# Antibody substitutions against a bacterial DUF2188 protein

The target was a bacterial DUF2188 domain-containing protein, possibly one domain of a longer chain. Its site comprised β-strands and adjoining loops, with a mix of hydrophobic, polar and charged side chains.

Target sequence: MTKKDYHVVPQGESWAVKREGAVRASSLHSTQKDAIDAGKQLAQTNRTELVIHSPNGLIRDSDSYGNDPNPPKDKKH

Starting antibody Fv: VH: QITLKESGPTLVKPTQTLTLTCTVSGFSLTSNSVNWIRQPPGKALEWLGVINYKGETDYNAAFMSRLTITKDNSKNQVVLTMNNMDPVDTATYYCARLLLYGGGLLFDYWGQGTLVTVSS VL: DIQMTQSPSSLSASVGDRVTITCKASQDIRKYVAWYQQKPGKAPKLLIYDATTLHTGVPDRFSGSGYGTDFTFTISSLQPEDIATYFCQQLYHNQVTFGQGTKLEIK

All structures and binding outcomes here were predicted from models of the complex, and none was measured. Binder residues carry the label VH or VL, and unlabeled residues belong to the target. Numbering is sequential along each chain and follows no antibody scheme.

Each design was built on the current lead and compared with it. The first lead was the starting Fv, which the model could not place reliably on the target, so its contacts were unknown.

## Design 1: VL K31→N

VL K31, in CDR-L1, had no known partner and became a shorter, neutral asparagine. The design ranked lower. Its placement also remained uncertain, so no contact explained the result.

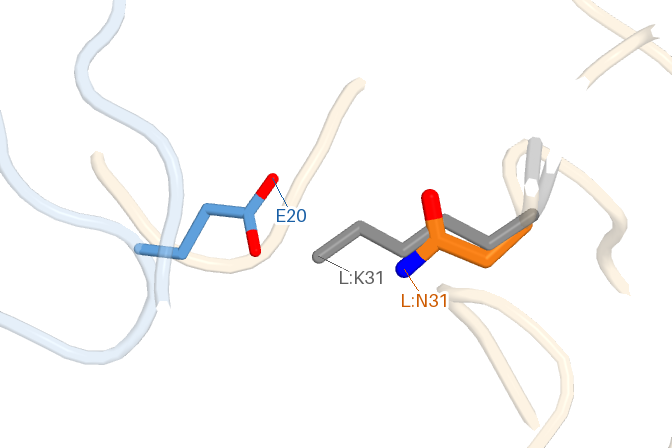
VL K31→N near target E20, with the old binder laid onto the new pose (old side chain gray, new one orange, target residues blue). Here and below, any dashes link polar atoms that lie close in one sampled model; a bond that most other predictions lack is treated as absent in the text.

## Design 2: VH N52→D and VL Y32→F

VH N52 in CDR-H2 became acidic, and VL Y32 in CDR-L1 lost its hydroxyl. Neither had assignable contacts beforehand. The pair ranked about level with the current lead and was not kept. VH D52 lay against P55 and N56, and VL F32 against V51, I59 and S62, but a defined interface did not itself raise the ranking.

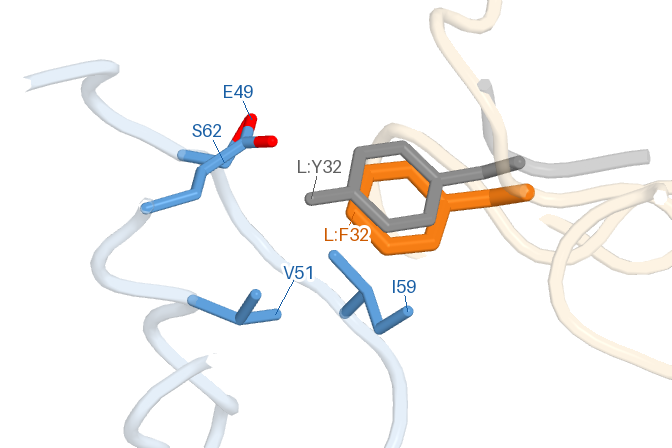
VL Y32→F with target E49, V51, I59 and S62.

## Design 3: VL L91→F

In CDR-L3, VL L91, whose neighbors were unknown, became a larger aromatic residue. The calculation disfavored this substitution. No reliable binding mode emerged, leaving excess bulk as only a possible cause.

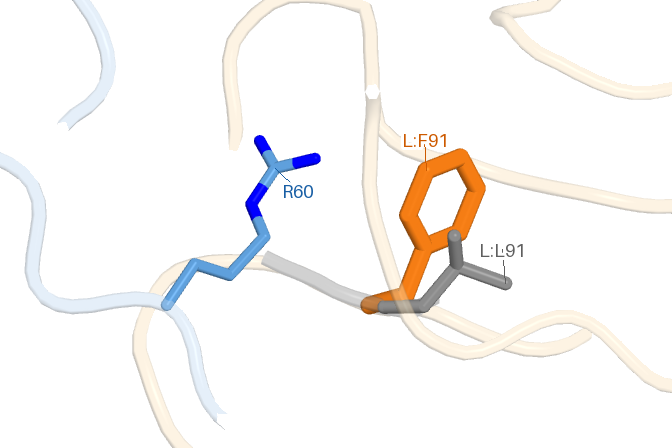
VL L91→F near target R60, with the old binder superimposed on the new pose.

## Design 4: VH L105→N and VL K31→R

VH L105 in CDR-H3 became polar, while VL K31 exchanged one positive side chain for another. Their earlier partners were undetermined. By the score, the design was roughly equivalent, and the current lead stayed. VH N105 hydrogen-bonded to H53, and VL R31 formed salt bridges with D5, E20 and E49. These acids plausibly suited a positive residue, consistent with design 1, although neither substitution here was tested alone.

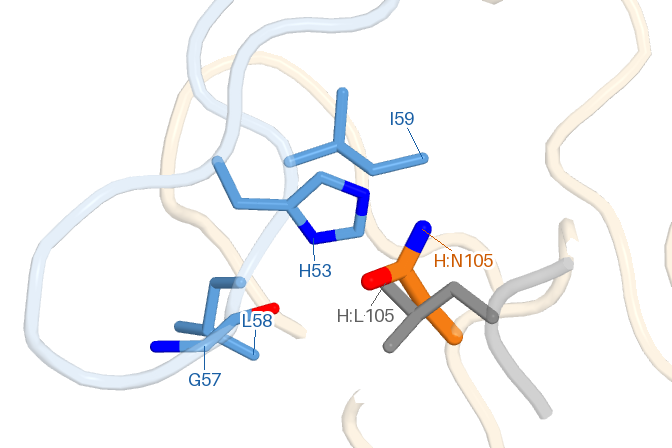
VH L105→N with target H53, G57, L58 and I59.

## Design 5: VH Y53→V

VH Y53, a CDR-H2 aromatic with no established contacts, became a small, branched valine. The ranking hardly moved, and the substitution was dropped. The complex was still too uncertain to interpret.

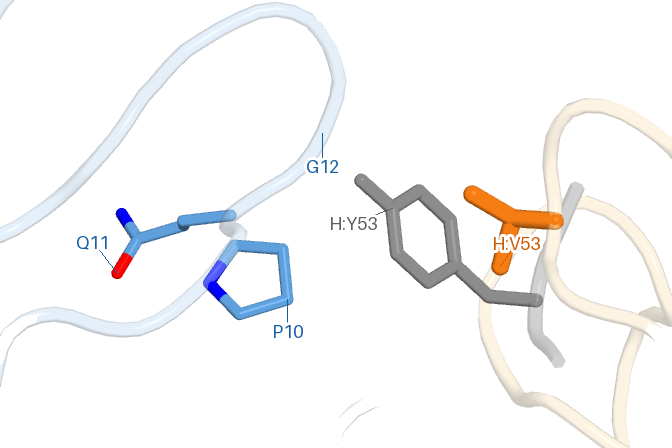
VH Y53→V with target P10, Q11 and G12.

## Design 6: VL Y92→L

Leucine replaced VL Y92 in CDR-L3, another tyrosine without known partners. The calculation showed no real preference, so the current lead was retained. VL L92 rested against I59, a hydrophobic pairing that brought no evident advantage.

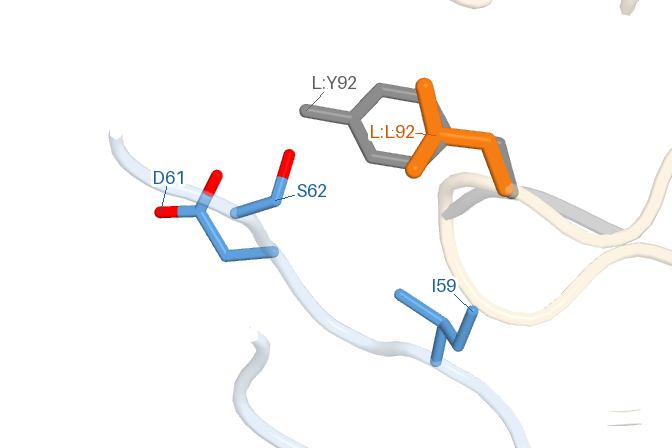
VL Y92→L with target I59, D61 and S62.

## Design 7: VL H93→K

The adjacent VL H93, whose contacts were likewise unknown, became a longer, positively charged lysine. By the model, this design was more likely to bind, and it became the current lead.

VL K93 made a backbone-to-backbone hydrogen bond with I59 and a salt bridge with D61. Histidine is mostly uncharged at neutral pH, so lysine probably paired better with the aspartate and helped align the two backbones.

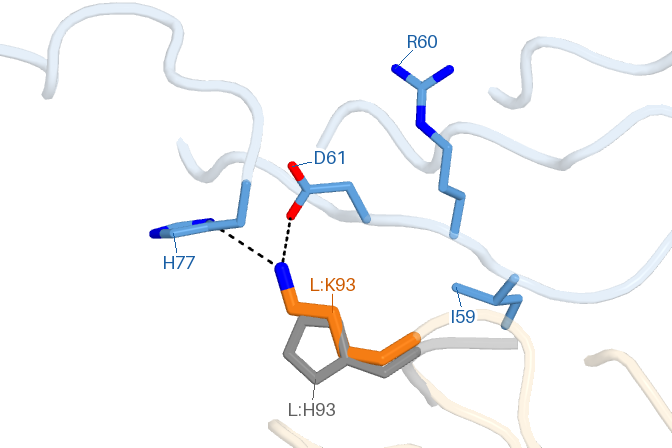
VL H93→K with target I59, R60, D61 and H77.

## Design 8: VH N52→I and VH D58→P

In the current lead's CDR-H2, VH N52 hydrogen-bonded to the backbone of P55, and VH D58 to N56. With isoleucine and proline in their places, the design ranked far lower and could no longer be placed reliably. Neither new side chain could form hydrogen bonds, and proline may also have distorted the backbone, but their effects could not be separated.

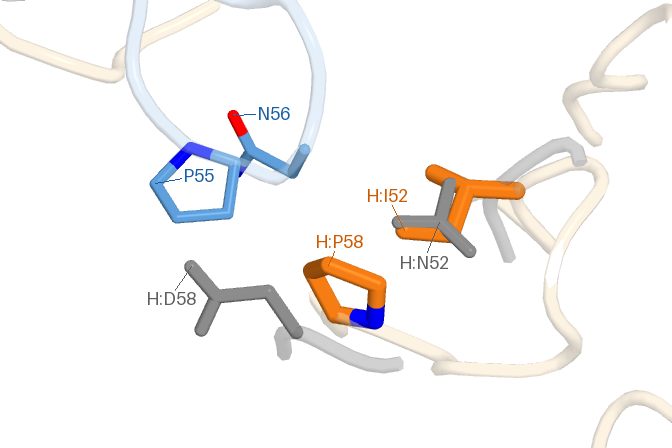
VH N52→I and VH D58→P with target P55 and N56.

## Design 9: VH N52→D and VL H55→Q

VH N52, bonded to the P55 backbone, became aspartate. VL H55 in CDR-L2, which had no persistent target contact, became glutamine. Together they were expected to reduce affinity, and the binding mode became uncertain.

Aspartate's charged side chain cannot donate a hydrogen bond to a backbone carbonyl, which may have mattered. However, it was tolerated in design 2, on a different background, and the VL substitution could also have contributed.

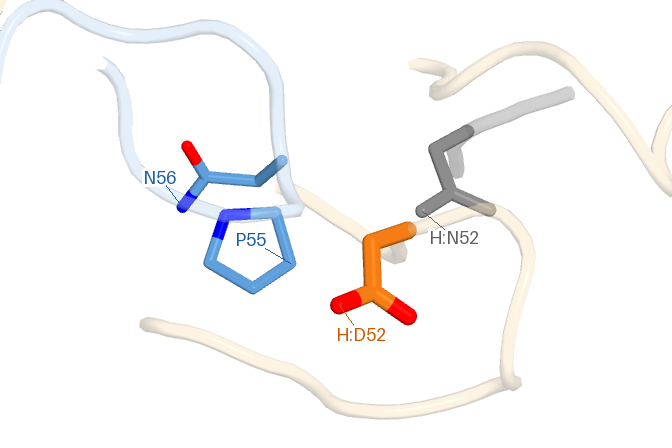
VH N52→D with target P55 and N56.

## Design 10: VH L100→Q and VL R30→F

VH L100 in CDR-H3 lay against H7, while VL R30 in CDR-L1 hydrogen-bonded to the S62 backbone. Making the first polar and the second aromatic was strongly disfavored by the calculation. The model lost its defined placement, perhaps because a hydrophobic contact and a polar anchor were removed together.

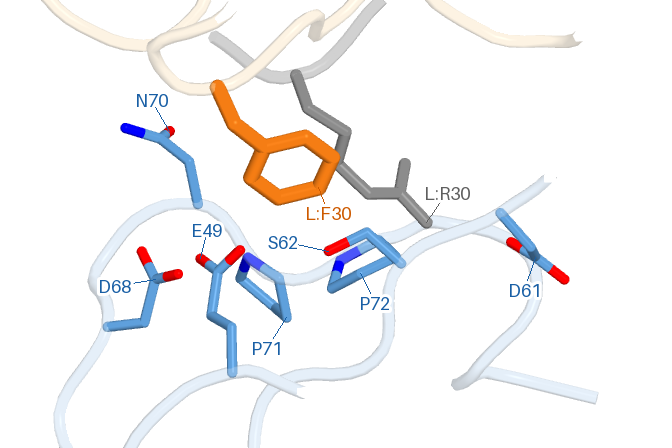
VL R30→F with target E49, D61, S62, D68, N70, P71 and P72.

## Design 11: VH G102→N and VL Y32→F

VH G102 in CDR-H3 shared a backbone hydrogen bond with G21. VL Y32 hydrogen-bonded to E49 and S62 and leaned on I59 and S62. With asparagine and phenylalanine substituted, the design ranked higher and became the current lead.

VH N102 only grazed E20 and G21, while VL F32 nestled against V51, I59 and S62. Elsewhere, VH L100 met H53, VL K31 formed a salt bridge with E20, and VL Y67 hydrogen-bonded to E49, although VH Y53 lost contact with Q11. The interface may have settled into a better fit. Neither substitution earned sole credit, and VL F32 had also appeared in design 2 without a gain.

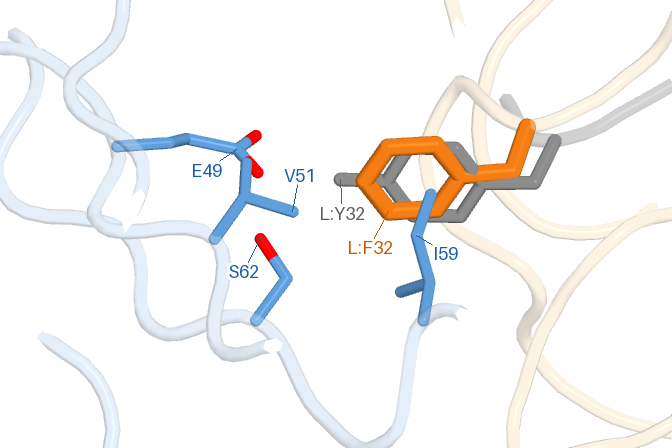
VL Y32→F with target E49, V51, I59 and S62.

## Design 12: VH D58→K

VH D58 touched and hydrogen-bonded to N56. Reversing its charge left the ranking about the same, and the lysine was not carried forward. VH K58 lay along N56 and L58, while VH V50 reached L58 and VL N94 reached R60. The added packing may have offset the lost hydrogen bond.

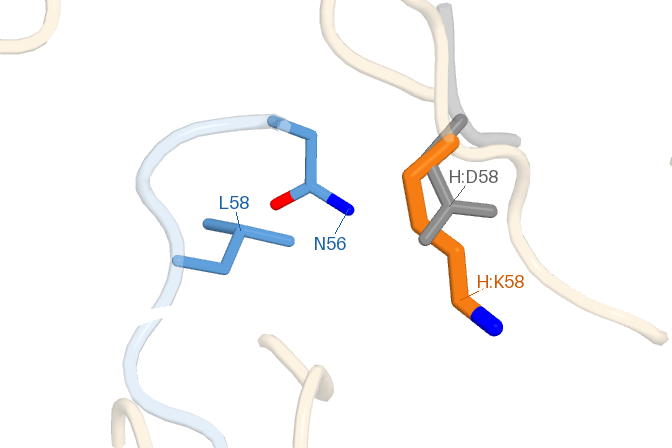
VH D58→K with target N56 and L58.

## Design 13: VL R30→Y

VL R30, still hydrogen-bonded to the S62 backbone, became tyrosine. The result was inferior by the score. VL Y30 touched S62 without that bond, and VL Y92 lost its packing against S62. In keeping with design 10, an aromatic ring seemed a poor replacement for a flexible, positive hydrogen-bond donor.

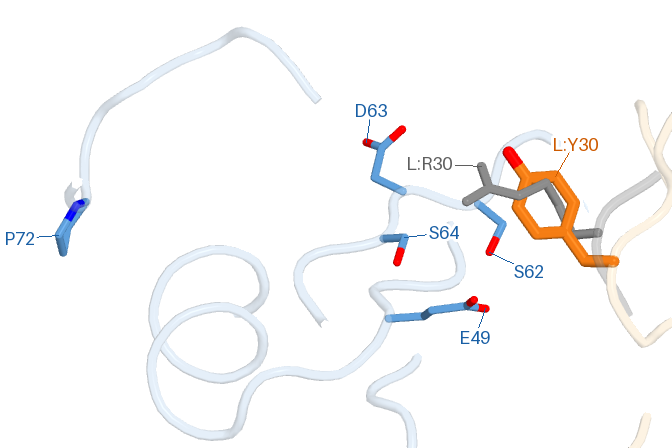
VL R30→Y with target E49, S62, D63, S64 and P72.

## Design 14: VH L100→S

VH L100, resting against H53, became a small, polar serine. The model judged this design less likely to bind. VH S100 made no lasting target contact, and a new contact between VH Y101 and K18 evidently did not compensate. The position probably needed hydrophobic bulk, which would also fit the glutamine result in design 10.

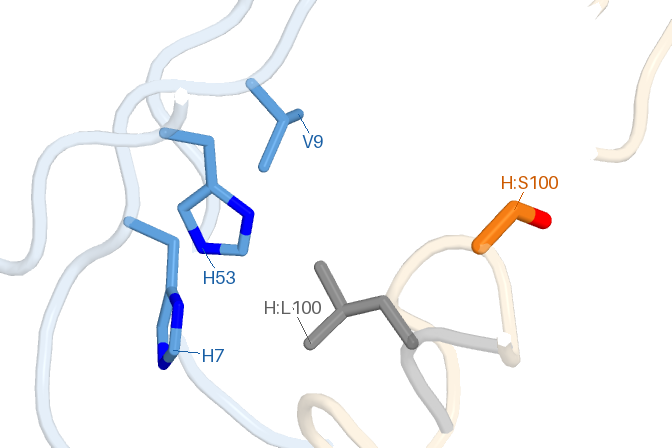
VH L100→S with target H7, V9 and H53.

## Design 15: VH K54→N

VH K54 in CDR-H2 only brushed G12 and E13. Replacing it with asparagine was expected to enhance affinity greatly, and the design became the current lead.

VH N54 hydrogen-bonded to the P55 backbone. Around it, VH N52 gained a bond to the N56 backbone, VH V50 met L58, and VH Y53 regained Q11. The short amide probably let the whole loop sit more snugly.

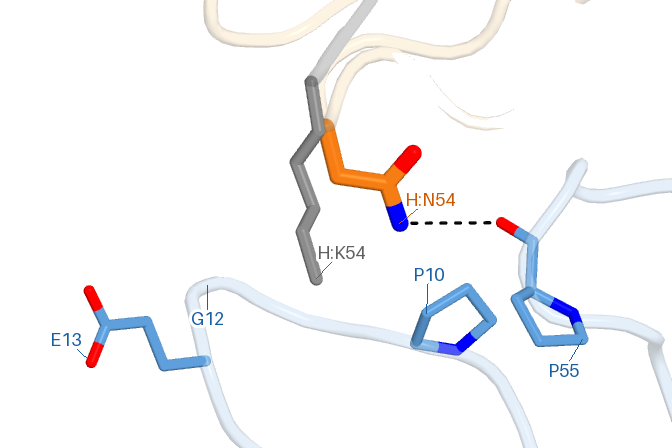
VH K54→N with target P10, G12, E13 and P55.

## The resulting Fv

Design 15 was the best overall and ranked far higher than the start, with a confidently modeled interface. It carried VH K54→N, VH G102→N, VL Y32→F and VL H93→K.

Final sequence: VH: QITLKESGPTLVKPTQTLTLTCTVSGFSLTSNSVNWIRQPPGKALEWLGVINYNGETDYNAAFMSRLTITKDNSKNQVVLTMNNMDPVDTATYYCARLLLYNGGLLFDYWGQGTLVTVSS VL: DIQMTQSPSSLSASVGDRVTITCKASQDIRKFVAWYQQKPGKAPKLLIYDATTLHTGVPDRFSGSGYGTDFTFTISSLQPEDIATYFCQQLYKNQVTFGQGTKLEIK

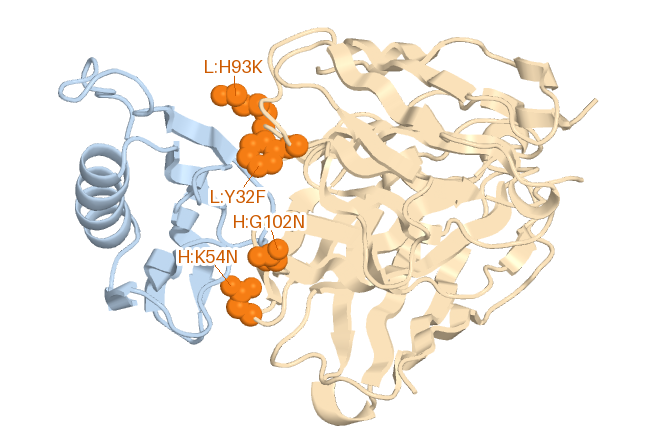
The whole final complex, with the target pale blue, the binder pale orange and side chains that differ from the start as orange spheres.

## What this target wants from a binder

The predictions favored polar anchors around a hydrophobic center. The clearest evidence came from single substitutions: a positive lysine at VL 93 facing D61, and a short amide at VH 54 bonding to the P55 backbone. VH N52 also held the P55–N56 loop, while VL K93 and VL N94 paired with the I59 backbone.

At the center, the model favored a sizable hydrophobic residue at VH 100, against V9 and H53. VH W47, VH V50 and VH L105 covered L58, and VL F32, VL L91 and VL Y92 surrounded I59, though their individual contributions were less clear. At the acidic edge, it favored positive side chains, with VL R30 near E49 and VL K31 near D5 and E20.

The predictions argued against aromatics at VL 30 or VL 91, asparagine at VL 31, and serine at VH 100. Replacing VH N52 or putting proline at VH 58 also looked risky, but that evidence came only from paired substitutions.